User: The target is a MerR family transcriptional regulator from Vibrio, and the sequence I have may be only one domain of it. The binder is a nanobody. Both chains are numbered sequentially from their first residue.
Target sequence: MFQIGELAKRCGVSTDTLRFYEKNALISPAGRSDSGYRLYDEENQKQVSFILKAKELGLSLEEIKELLDDSAAR
Starting nanobody, our first baseline: DVQLQESGGGLVQAGGSLRLSCAASGSVDNFAVMGWWRQAPGKEREFVARIINMVTITLADSVKGRFTISIDSAENTLALQMNRLKPEDTAVYYCFALTWGLYWGQGTQVTVSS

Computed backbone of the complex, before any changes:
Amino acid sequence: MFQIGELAKRCGVSTDTLRFYEKNALISPAGRSDSGYRLYDEENQKQVSFILKAKELGLSLEEIKELLDDSAAR
Amino acid sequence: DVQLQESGGGLVQAGGSLRLSCAASGSVDNFAVMGWWRQAPGKEREFVARIINMVTITLADSVKGRFTISIDSAENTLALQMNRLKPEDTAVYYCFALTWGLYWGQGTQVTVSS
Repeated sequence: MFQIGELAKRCGVSTDTLRFYEKNALISPAGRSDSGYRLYDEENQKQVSFILKAKELGLSLEEIKELLDDSAAR
Repeated sequence: DVQLQESGGGLVQAGGSLRLSCAASGSVDNFAVMGWWRQAPGKEREFVARIINMVTITLADSVKGRFTISIDSAENTLALQMNRLKPEDTAVYYCFALTWGLYWGQGTQVTVSS
């Protein structure tokens, strides 16, 4: 697991972009460190990649959130 | 991996109809989005139609009332019914599917003569 800076690096986006996605409930941390810092994993990286592809197709953030929520409910 | 194969393209006179099909190697029930984009010579690729979650249909304004998109789960295919075709509909039509990955077919040529 890794912090938001490493997730941003892996996804090729800014940390501001990731905070925006988290604020809009498109991603959530995979865990927390012993000191309480948010930690992310490869599934979060996959979710960000999906968001970028869906945005390229012109989907709204609301549509993308519904798709991500449906995948998680499985 | 998902493989997509378009068919049904061809030459048609203005005012005519064509039906495009897109066969998928994965189950269409697992696709978050399926749809069609097109690209005319010398132009950028443009959106035509999509189905989200097998339910929500969106059509480009230029094709509303003329084109219909549908999924046949039994045949595992996506279809685009194109009616009242115009010369400006001339393009290569691409099927796409979004799961965790984004997949495209190789395209099928539609040519509408005046």
The structures and binding changes discussed here are all computed by a model; none has been measured in an experiment. For the first round, take Leu98Ile, in CDR3 of the nanobody. What was Leu98 doing, and what does the change bring?

Advisor: Leu98 sits among the target's Phe50, Lys53, Ala54 and Leu57, a mostly nonpolar patch on a helix. Isoleucine there is predicted to diminish binding greatly, so the baseline stays as it is. The model finds no placement it trusts for the new side chain. Leucine and isoleucine are equally greasy and equal in size, so the likely issue is shape: isoleucine branches closer to the backbone, and this pocket may not accommodate that.

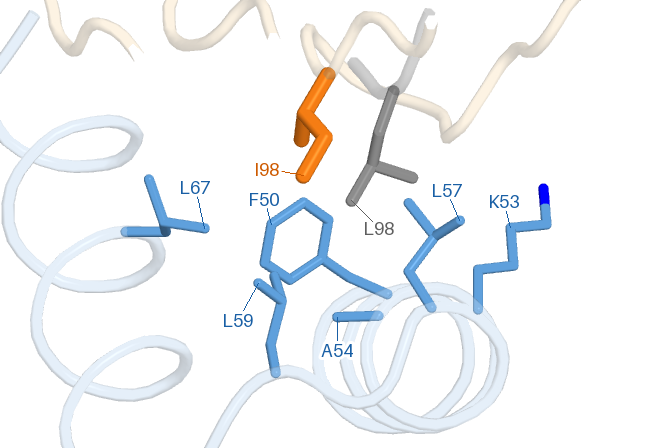
Leu98Ile in close-up, with the old side chain in gray, the new one in orange and target residues including Phe50, Lys53, Ala54 and Leu57 in blue. Here and below, any dashes link polar atoms that lie close in one sampled model; the text follows the consensus of the predictions, so the two can differ.

User: Next is CDR2, with Asn53Leu on the same baseline. What happens when that polar side chain becomes a greasy one?

Advisor: Asn53 makes a hydrogen bond to the target's Asp70. With leucine in its place, predicted binding is improved, and Asn53Leu is carried into the new baseline. Leu53 gives up the hydrogen bond and instead lies against the target's Glu66, Leu67 and Asp70. The gain probably comes from nonpolar contact, Leu67 being a natural partner for a leucine.

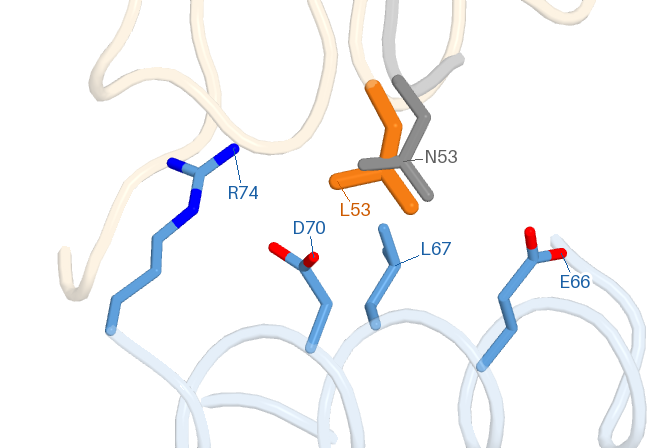
Asn53Leu in close-up, beside the target's Glu66, Leu67, Asp70 and Arg74.

User: Round three tests Asp29Gln, in CDR1. Does removing that negative charge matter?

Advisor: Asp29 has only a marginal contact with the target's Arg74. Predicted affinity is essentially unchanged by the glutamine, and the baseline stays. Gln29 has the same faint contact with Arg74, which suggests that the aspartate's charge was contributing little at this distance.

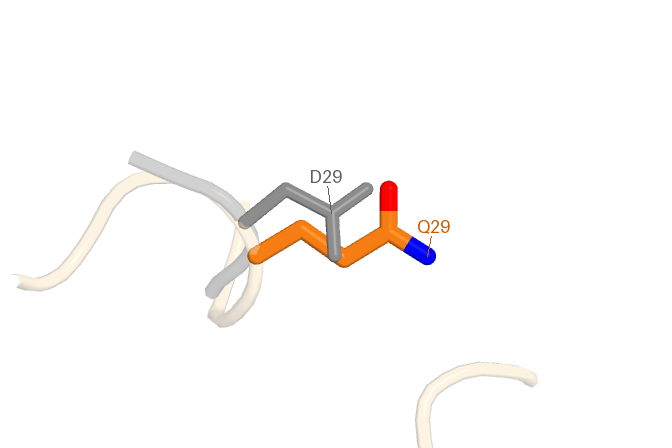
Asp29Gln in close-up, with no target residue near enough to be drawn.

User: Now a double change, Thr58His/Leu98Phe. One is in CDR2 and the other returns to the CDR3 leucine. How do they do together?

Advisor: Thr58 has no lasting contact with the target, while Leu98 holds its place against Phe50, Lys53, Ala54 and Leu57. The pair is expected to reduce affinity by a large margin, so neither change is kept. His58 does pick up a hydrogen bond to the target's Glu63, and Phe98 touches the same four residues as the leucine did. Elsewhere, though, the nanobody's Ile52 loses Leu59, Trp100 loses Ser71 and Leu102 loses Lys53. A bulkier ring at 98 may be disturbing its neighbors, but the two changes were not separated, so the blame can't be assigned.

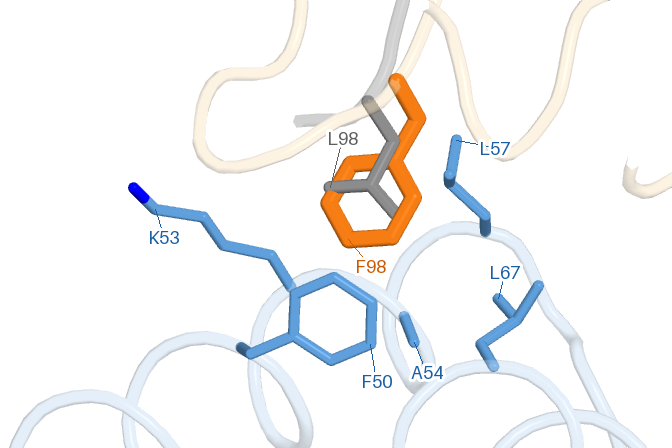
Leu98Phe in close-up, among the target's Phe50, Lys53, Ala54, Leu57 and Leu67.

User: The following round is Leu53Ile/Thr58Ile, both in CDR2. Is isoleucine as good as leucine at 53?

Advisor: Leu53 is the residue gained in round two, resting on Glu66, Leu67 and Asp70 of the target; Thr58 still has no steady partner. Predicted binding is reduced with the two isoleucines, and the baseline keeps Leu53 and Thr58. Ile53 has no lasting contact left, and Ile58 only grazes Glu63. The branched shape of isoleucine may not let it reach what leucine reaches, though Thr58Ile could also share in the loss.

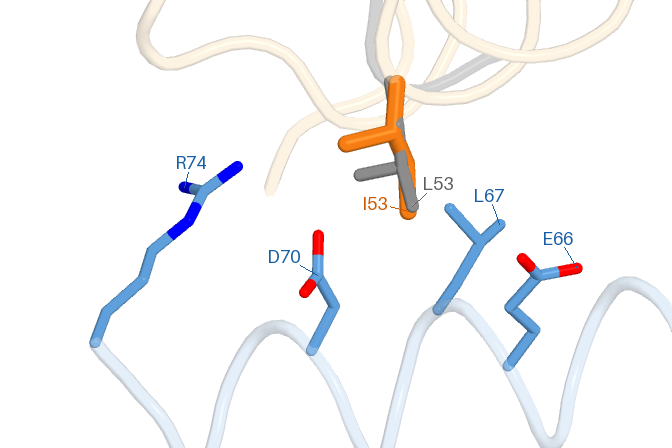
Leu53Ile in close-up, beside the target's Glu66, Leu67, Asp70 and Arg74.

User: Round six pairs Asp29Ser in CDR1 with Leu102Phe in CDR3. What is at stake at those two positions?

Advisor: Little at Asp29, which has just its weak contact with Arg74. Leu102 matters more on paper, since it lies against the target's Lys53 and Leu57. The pair is predicted to diminish binding severely, and the baseline is untouched. Neither new side chain gets a placement the model stands behind, so there are no contacts to interpret. Phenylalanine is larger than leucine and may not fit the space at 102, but this round alone can't show which change did the harm.

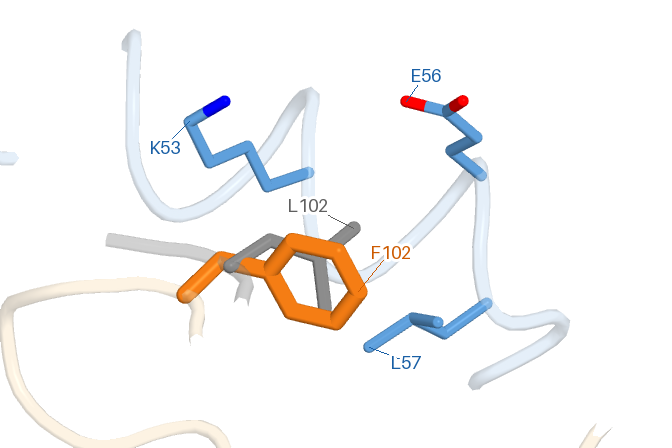
Leu102Phe in close-up, near the target's Lys53, Glu56 and Leu57.

User: Back to 98, this time alone: Leu98His. Could a smaller, more polar ring work where the leucine sits?

Advisor: The leucine still has Phe50, Lys53, Ala54 and Leu57 around it. Predicted affinity decreases steeply with histidine, and Leu98 remains in the baseline. The model can't position His98 with any certainty. Histidine is both polar and differently shaped, a likely mismatch for a spot lined largely by nonpolar side chains.

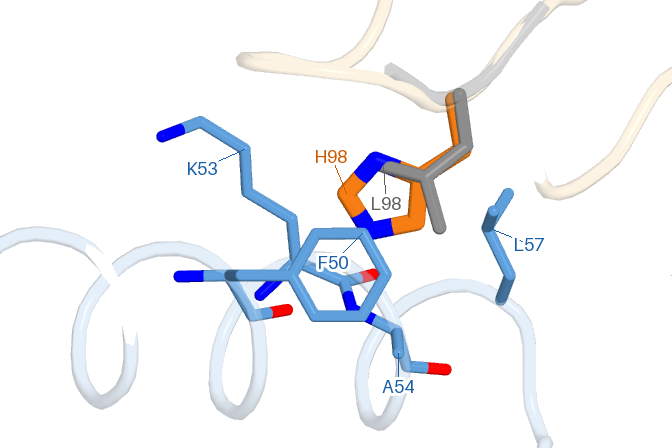
Leu98His in close-up, laid onto the earlier design's pose, with the target's Phe50, Lys53, Ala54 and Leu57.

User: Next, Leu53Tyr/Trp100Glu. That puts a larger aromatic in CDR2 and swaps a CDR3 tryptophan for an acid. What do the old residues do?

Advisor: Leu53 covers Glu66, Leu67 and Asp70, and Trp100 spreads over the target's Lys46, Phe50 and Ser71. With both replaced, binding is predicted to weaken, and the baseline carries on unaltered. Tyr53 shifts to Arg74, leaving the leucine's three partners, and Glu100 makes only slight contact with Lys53. An acid near lysines sounds attractive, but it can't replace the broad nonpolar surface of tryptophan. How much each change costs remains open.

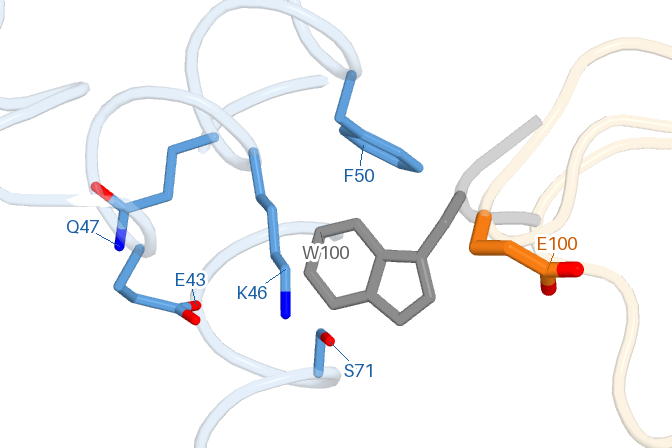
Trp100Glu in close-up, with the target's Glu43, Lys46, Gln47, Phe50 and Ser71.

User: Then comes Phe31Asn/Leu102Ile, one change in CDR1 and one in CDR3. Does isoleucine suit position 102?

Advisor: Phe31 has no steady contact with the target, whereas Leu102 rests on Lys53 and Leu57. The combination is expected to reduce affinity, so it is set aside. Ile102 keeps both partners and adds Glu56, and Val33 of the nanobody gains Leu67. Against that, Ala32 loses Leu67 and Trp100 loses Ser71, while Asn31 touches nothing steadily. The contacts at 102 don't explain the drop; small shifts elsewhere in the loops may, and Phe31Asn can't be ruled out as a cause.

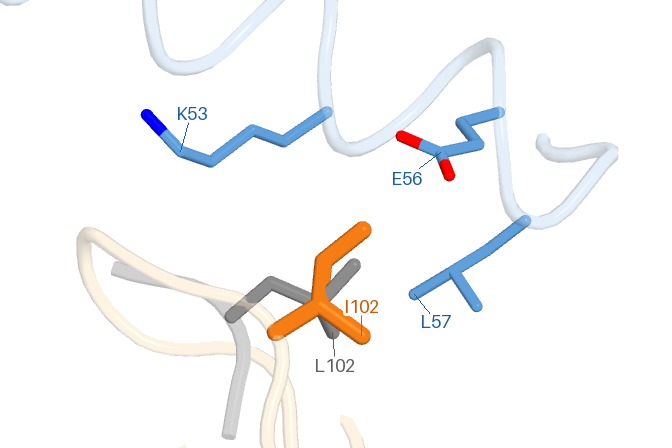
Leu102Ile in close-up, against the target's Lys53, Glu56 and Leu57.

User: Another pair, both in CDR3: Leu98Arg/Trp100Met. What if a charge goes in at 98 while the tryptophan becomes a flexible, greasy chain?

Advisor: Both old residues are well engaged, Leu98 with Phe50, Lys53, Ala54 and Leu57, and Trp100 with Lys46, Phe50 and Ser71. Predicted binding falls drastically, and the baseline stands. Neither Arg98 nor Met100 is placed reliably. Arginine would bring a positive charge close to the target's Lys53, which is also positive, and into mostly nonpolar surroundings. That is a plausible source of trouble, but Trp100Met was changed at the same time.

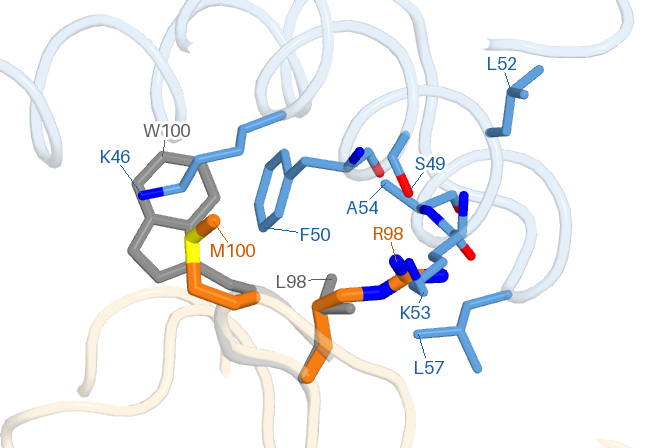
Leu98Arg and Trp100Met in close-up, laid onto the earlier design's pose, with target residues including Lys46, Phe50, Lys53, Ala54 and Leu57.

User: So take Leu98Arg by itself, with Trp100 left in place. Does the tryptophan rescue it?

Advisor: Everything around Leu98 is as before: Phe50, Lys53, Ala54 and Leu57 of the target. Even with Trp100 present, the arginine is predicted to diminish binding drastically, and the leucine stays in the baseline. Again the model has no dependable position for Arg98. This isolates the arginine as enough to cause a large loss on its own, in keeping with a charged group being poorly suited here. It doesn't tell us what Trp100Met would do alone.

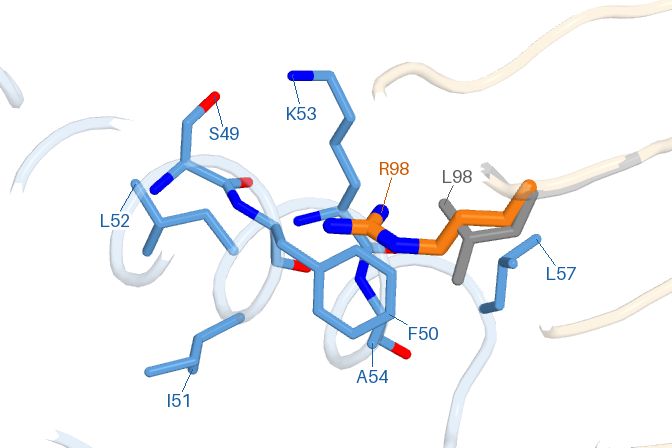
Leu98Arg in close-up, laid onto the earlier design's pose, with target residues including Phe50, Lys53, Ala54 and Leu57.

User: Now Ile52Met/Gly101Asn, in CDR2 and CDR3. What do those two have to work with?

Advisor: Ile52 lies on the target's Leu59, Glu63 and Leu67, and Gly101, with no side chain, only skims Lys53. Together the changes are predicted to boost binding, and both enter the new baseline. Met52 trades Leu59 for Glu66 while keeping Glu63 and Leu67; Asn101 forms a hydrogen bond to Lys53; and Val33 gains contact with Leu67. Methionine's long, flexible chain and asparagine's polar group could each be helping, but the round doesn't show how the gain divides between them.

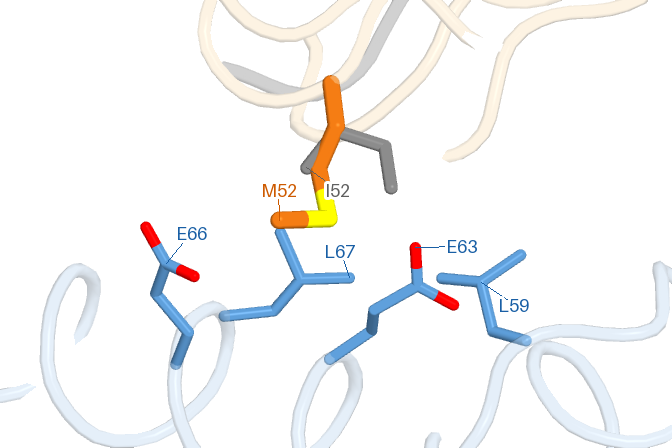
Ile52Met in close-up, with the target's Leu59, Glu63, Glu66 and Leu67.

User: On that new baseline, try Leu53Phe/Phe96Met. Is there room for an aromatic at 53 if the one at 96 goes?

Advisor: Leu53 contacts Glu66, Leu67 and Asp70, and Phe96, in CDR3, lies on the target's Leu57. Predicted affinity decreases by a wide margin, so both original residues are retained. Oddly, Phe53 and Met96 touch exactly what their predecessors touched. The differences lie nearby: Ala32 loses Leu67, Met52 loses Glu66 and Leu98 loses Ala54. The bulkier ring at 53 may be pushing neighbors out of place, though the change at 96 could equally be involved.

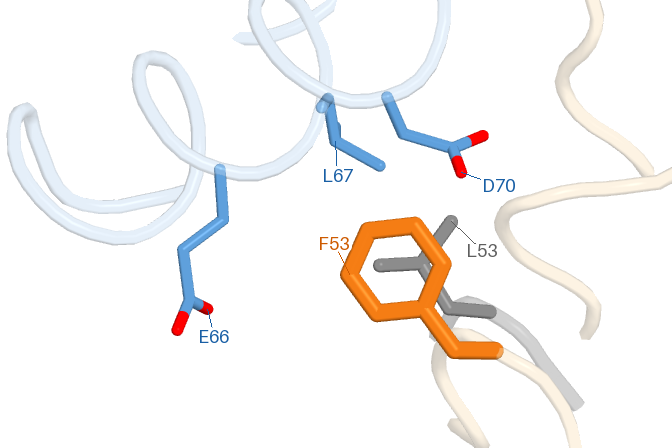
Leu53Phe in close-up, against the target's Glu66, Leu67 and Asp70.

User: A single change in CDR1 next, Val33Phe. Would a bigger greasy side chain cover more of the target?

Advisor: Val33 is a small residue resting on Leu67. Phenylalanine does cover more, reaching Leu57 and Leu59 as well as Leu67, yet binding is predicted to be far weaker, and the valine stays. Ala32 loses its own contact with Leu67. The likeliest reading is that the ring is too large for a tightly filled spot, so the added contacts come at a cost to the surrounding fit.

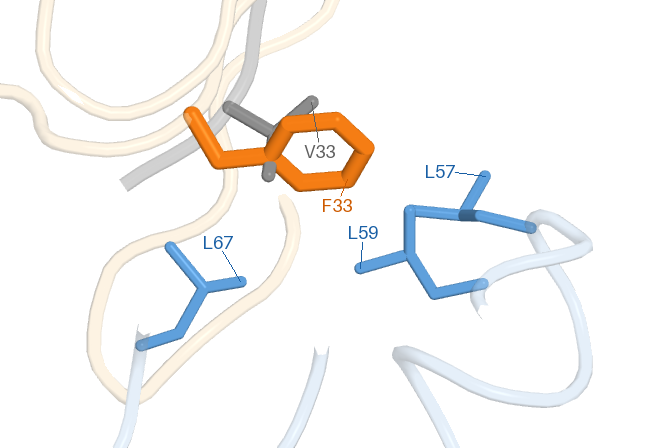
Val33Phe in close-up, with the target's Leu57, Leu59 and Leu67.

User: How about two gentle substitutions, Asn30Asp in CDR1 and Thr99Ser in CDR3?

Advisor: Asn30 has no steady contact with the target, and Thr99 only brushes Phe50. Predicted binding is practically unchanged, and the baseline is kept. Asp30 remains without a partner and Ser99 has the same light touch on Phe50. With so little contact before or after, a flat result is unsurprising.

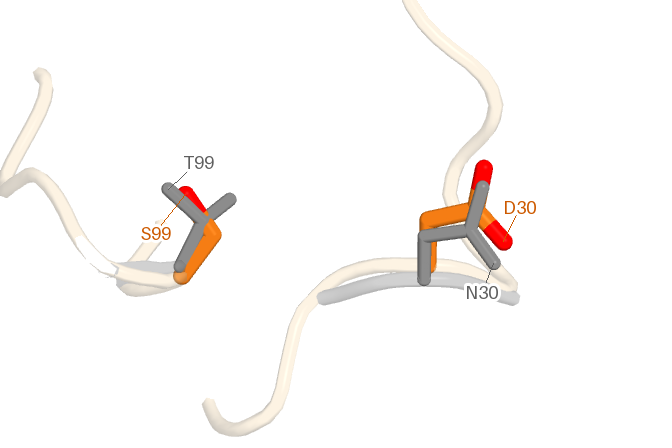
Asn30Asp and Thr99Ser in close-up, with no target residue near enough to be drawn.

User: Thr99Ser again, now with Asp29Glu. Does lengthening the acid in CDR1 help it reach the target?

Advisor: Asp29 barely meets Arg74, and Thr99 barely meets Phe50. The model sees no real difference in affinity, so the baseline doesn't move. Glu29 has no steady contact at all, even though it is longer and keeps the negative charge, and Ser99 behaves as it did before. Both positions appear to lie at the margin of the interface.

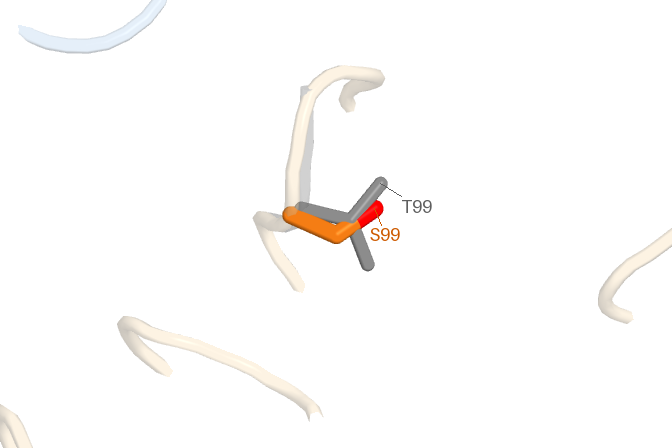
Thr99Ser in close-up, with no target residue near enough to be drawn.

User: And Arg50Phe, in CDR2? That gives up a charge for an aromatic ring.

Advisor: Arg50 does two jobs: it lies against the target's Leu59 and forms a salt bridge with Glu63. Predicted binding is reduced by the phenylalanine, and the arginine is retained. Phe50 of the nanobody still covers Leu59, but an uncharged ring can't pair with Glu63. Losing that salt bridge is the simplest explanation for the drop.

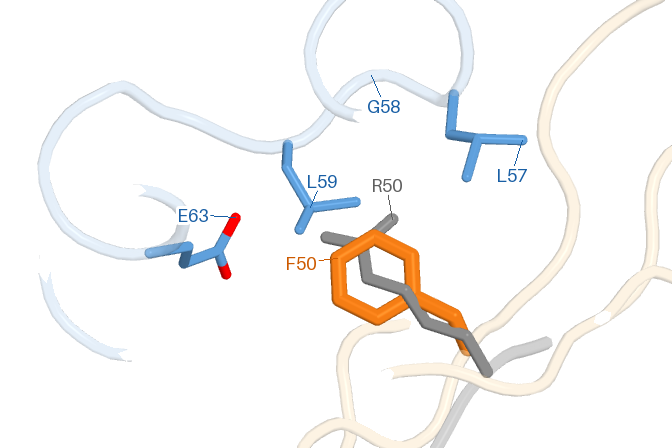
Arg50Phe in close-up, with the target's Leu57, Gly58, Leu59 and Glu63.

User: That was the last round. Which design is the best overall, and how does it differ from the start?

Advisor: It is the baseline set by Ile52Met/Gly101Asn, which also carries Asn53Leu. Its predicted affinity is far better than the starting nanobody's, and the model is confident of its interface.
Final nanobody: DVQLQESGGGLVQAGGSLRLSCAASGSVDNFAVMGWWRQAPGKEREFVARIMLMVTITLADSVKGRFTISIDSAENTLALQMNRLKPEDTAVYYCFALTWNLYWGQGTQVTVSS

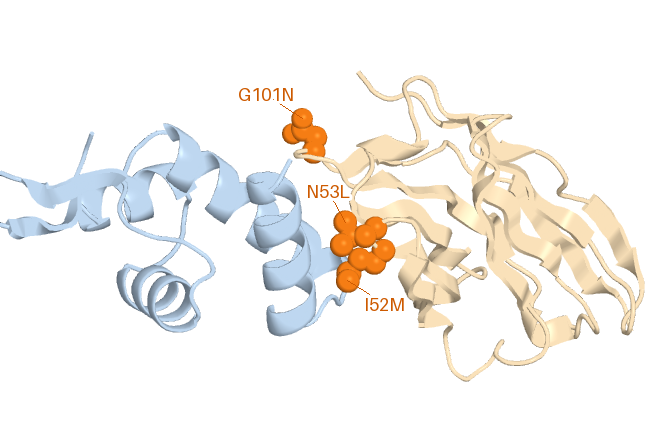
The whole final complex, target in pale blue and nanobody in pale orange, with the changed side chains Met52, Leu53 and Asn101 as orange spheres.

User: What, then, does this target want from a binder?

Advisor: The predictions favor a snug nonpolar core with a few well-placed polar contacts around it. At its center is Leu98, against the target's Phe50, Ala54 and Leu57. Isoleucine, histidine and arginine each cost a great deal there on their own, and phenylalanine did in a pair, so leucine is the one to keep. Trp100 offers broad aromatic cover over Lys46, Phe50, Leu68 and Ser71, and both rounds that replaced it lost ground, though always alongside another change. Leu102, on Leu57, is also best left alone, with the same caution.

In CDR2, leucine at 53 suits the surface around Leu67 better than asparagine. Isoleucine, tyrosine and phenylalanine all came out behind it, but only in combinations. Arg50 should keep its positive charge for Glu63. Met52 and Asn101 are favored as a pair, with their separate shares unknown.

What to avoid is extra bulk in filled places, most clearly phenylalanine at 33, and charge at 98. More contacts don't guarantee stronger predicted binding, as Val33Phe shows. Positions 29, 30 and 99 tolerate mild changes with little predicted effect, so they offer freedom more than gain.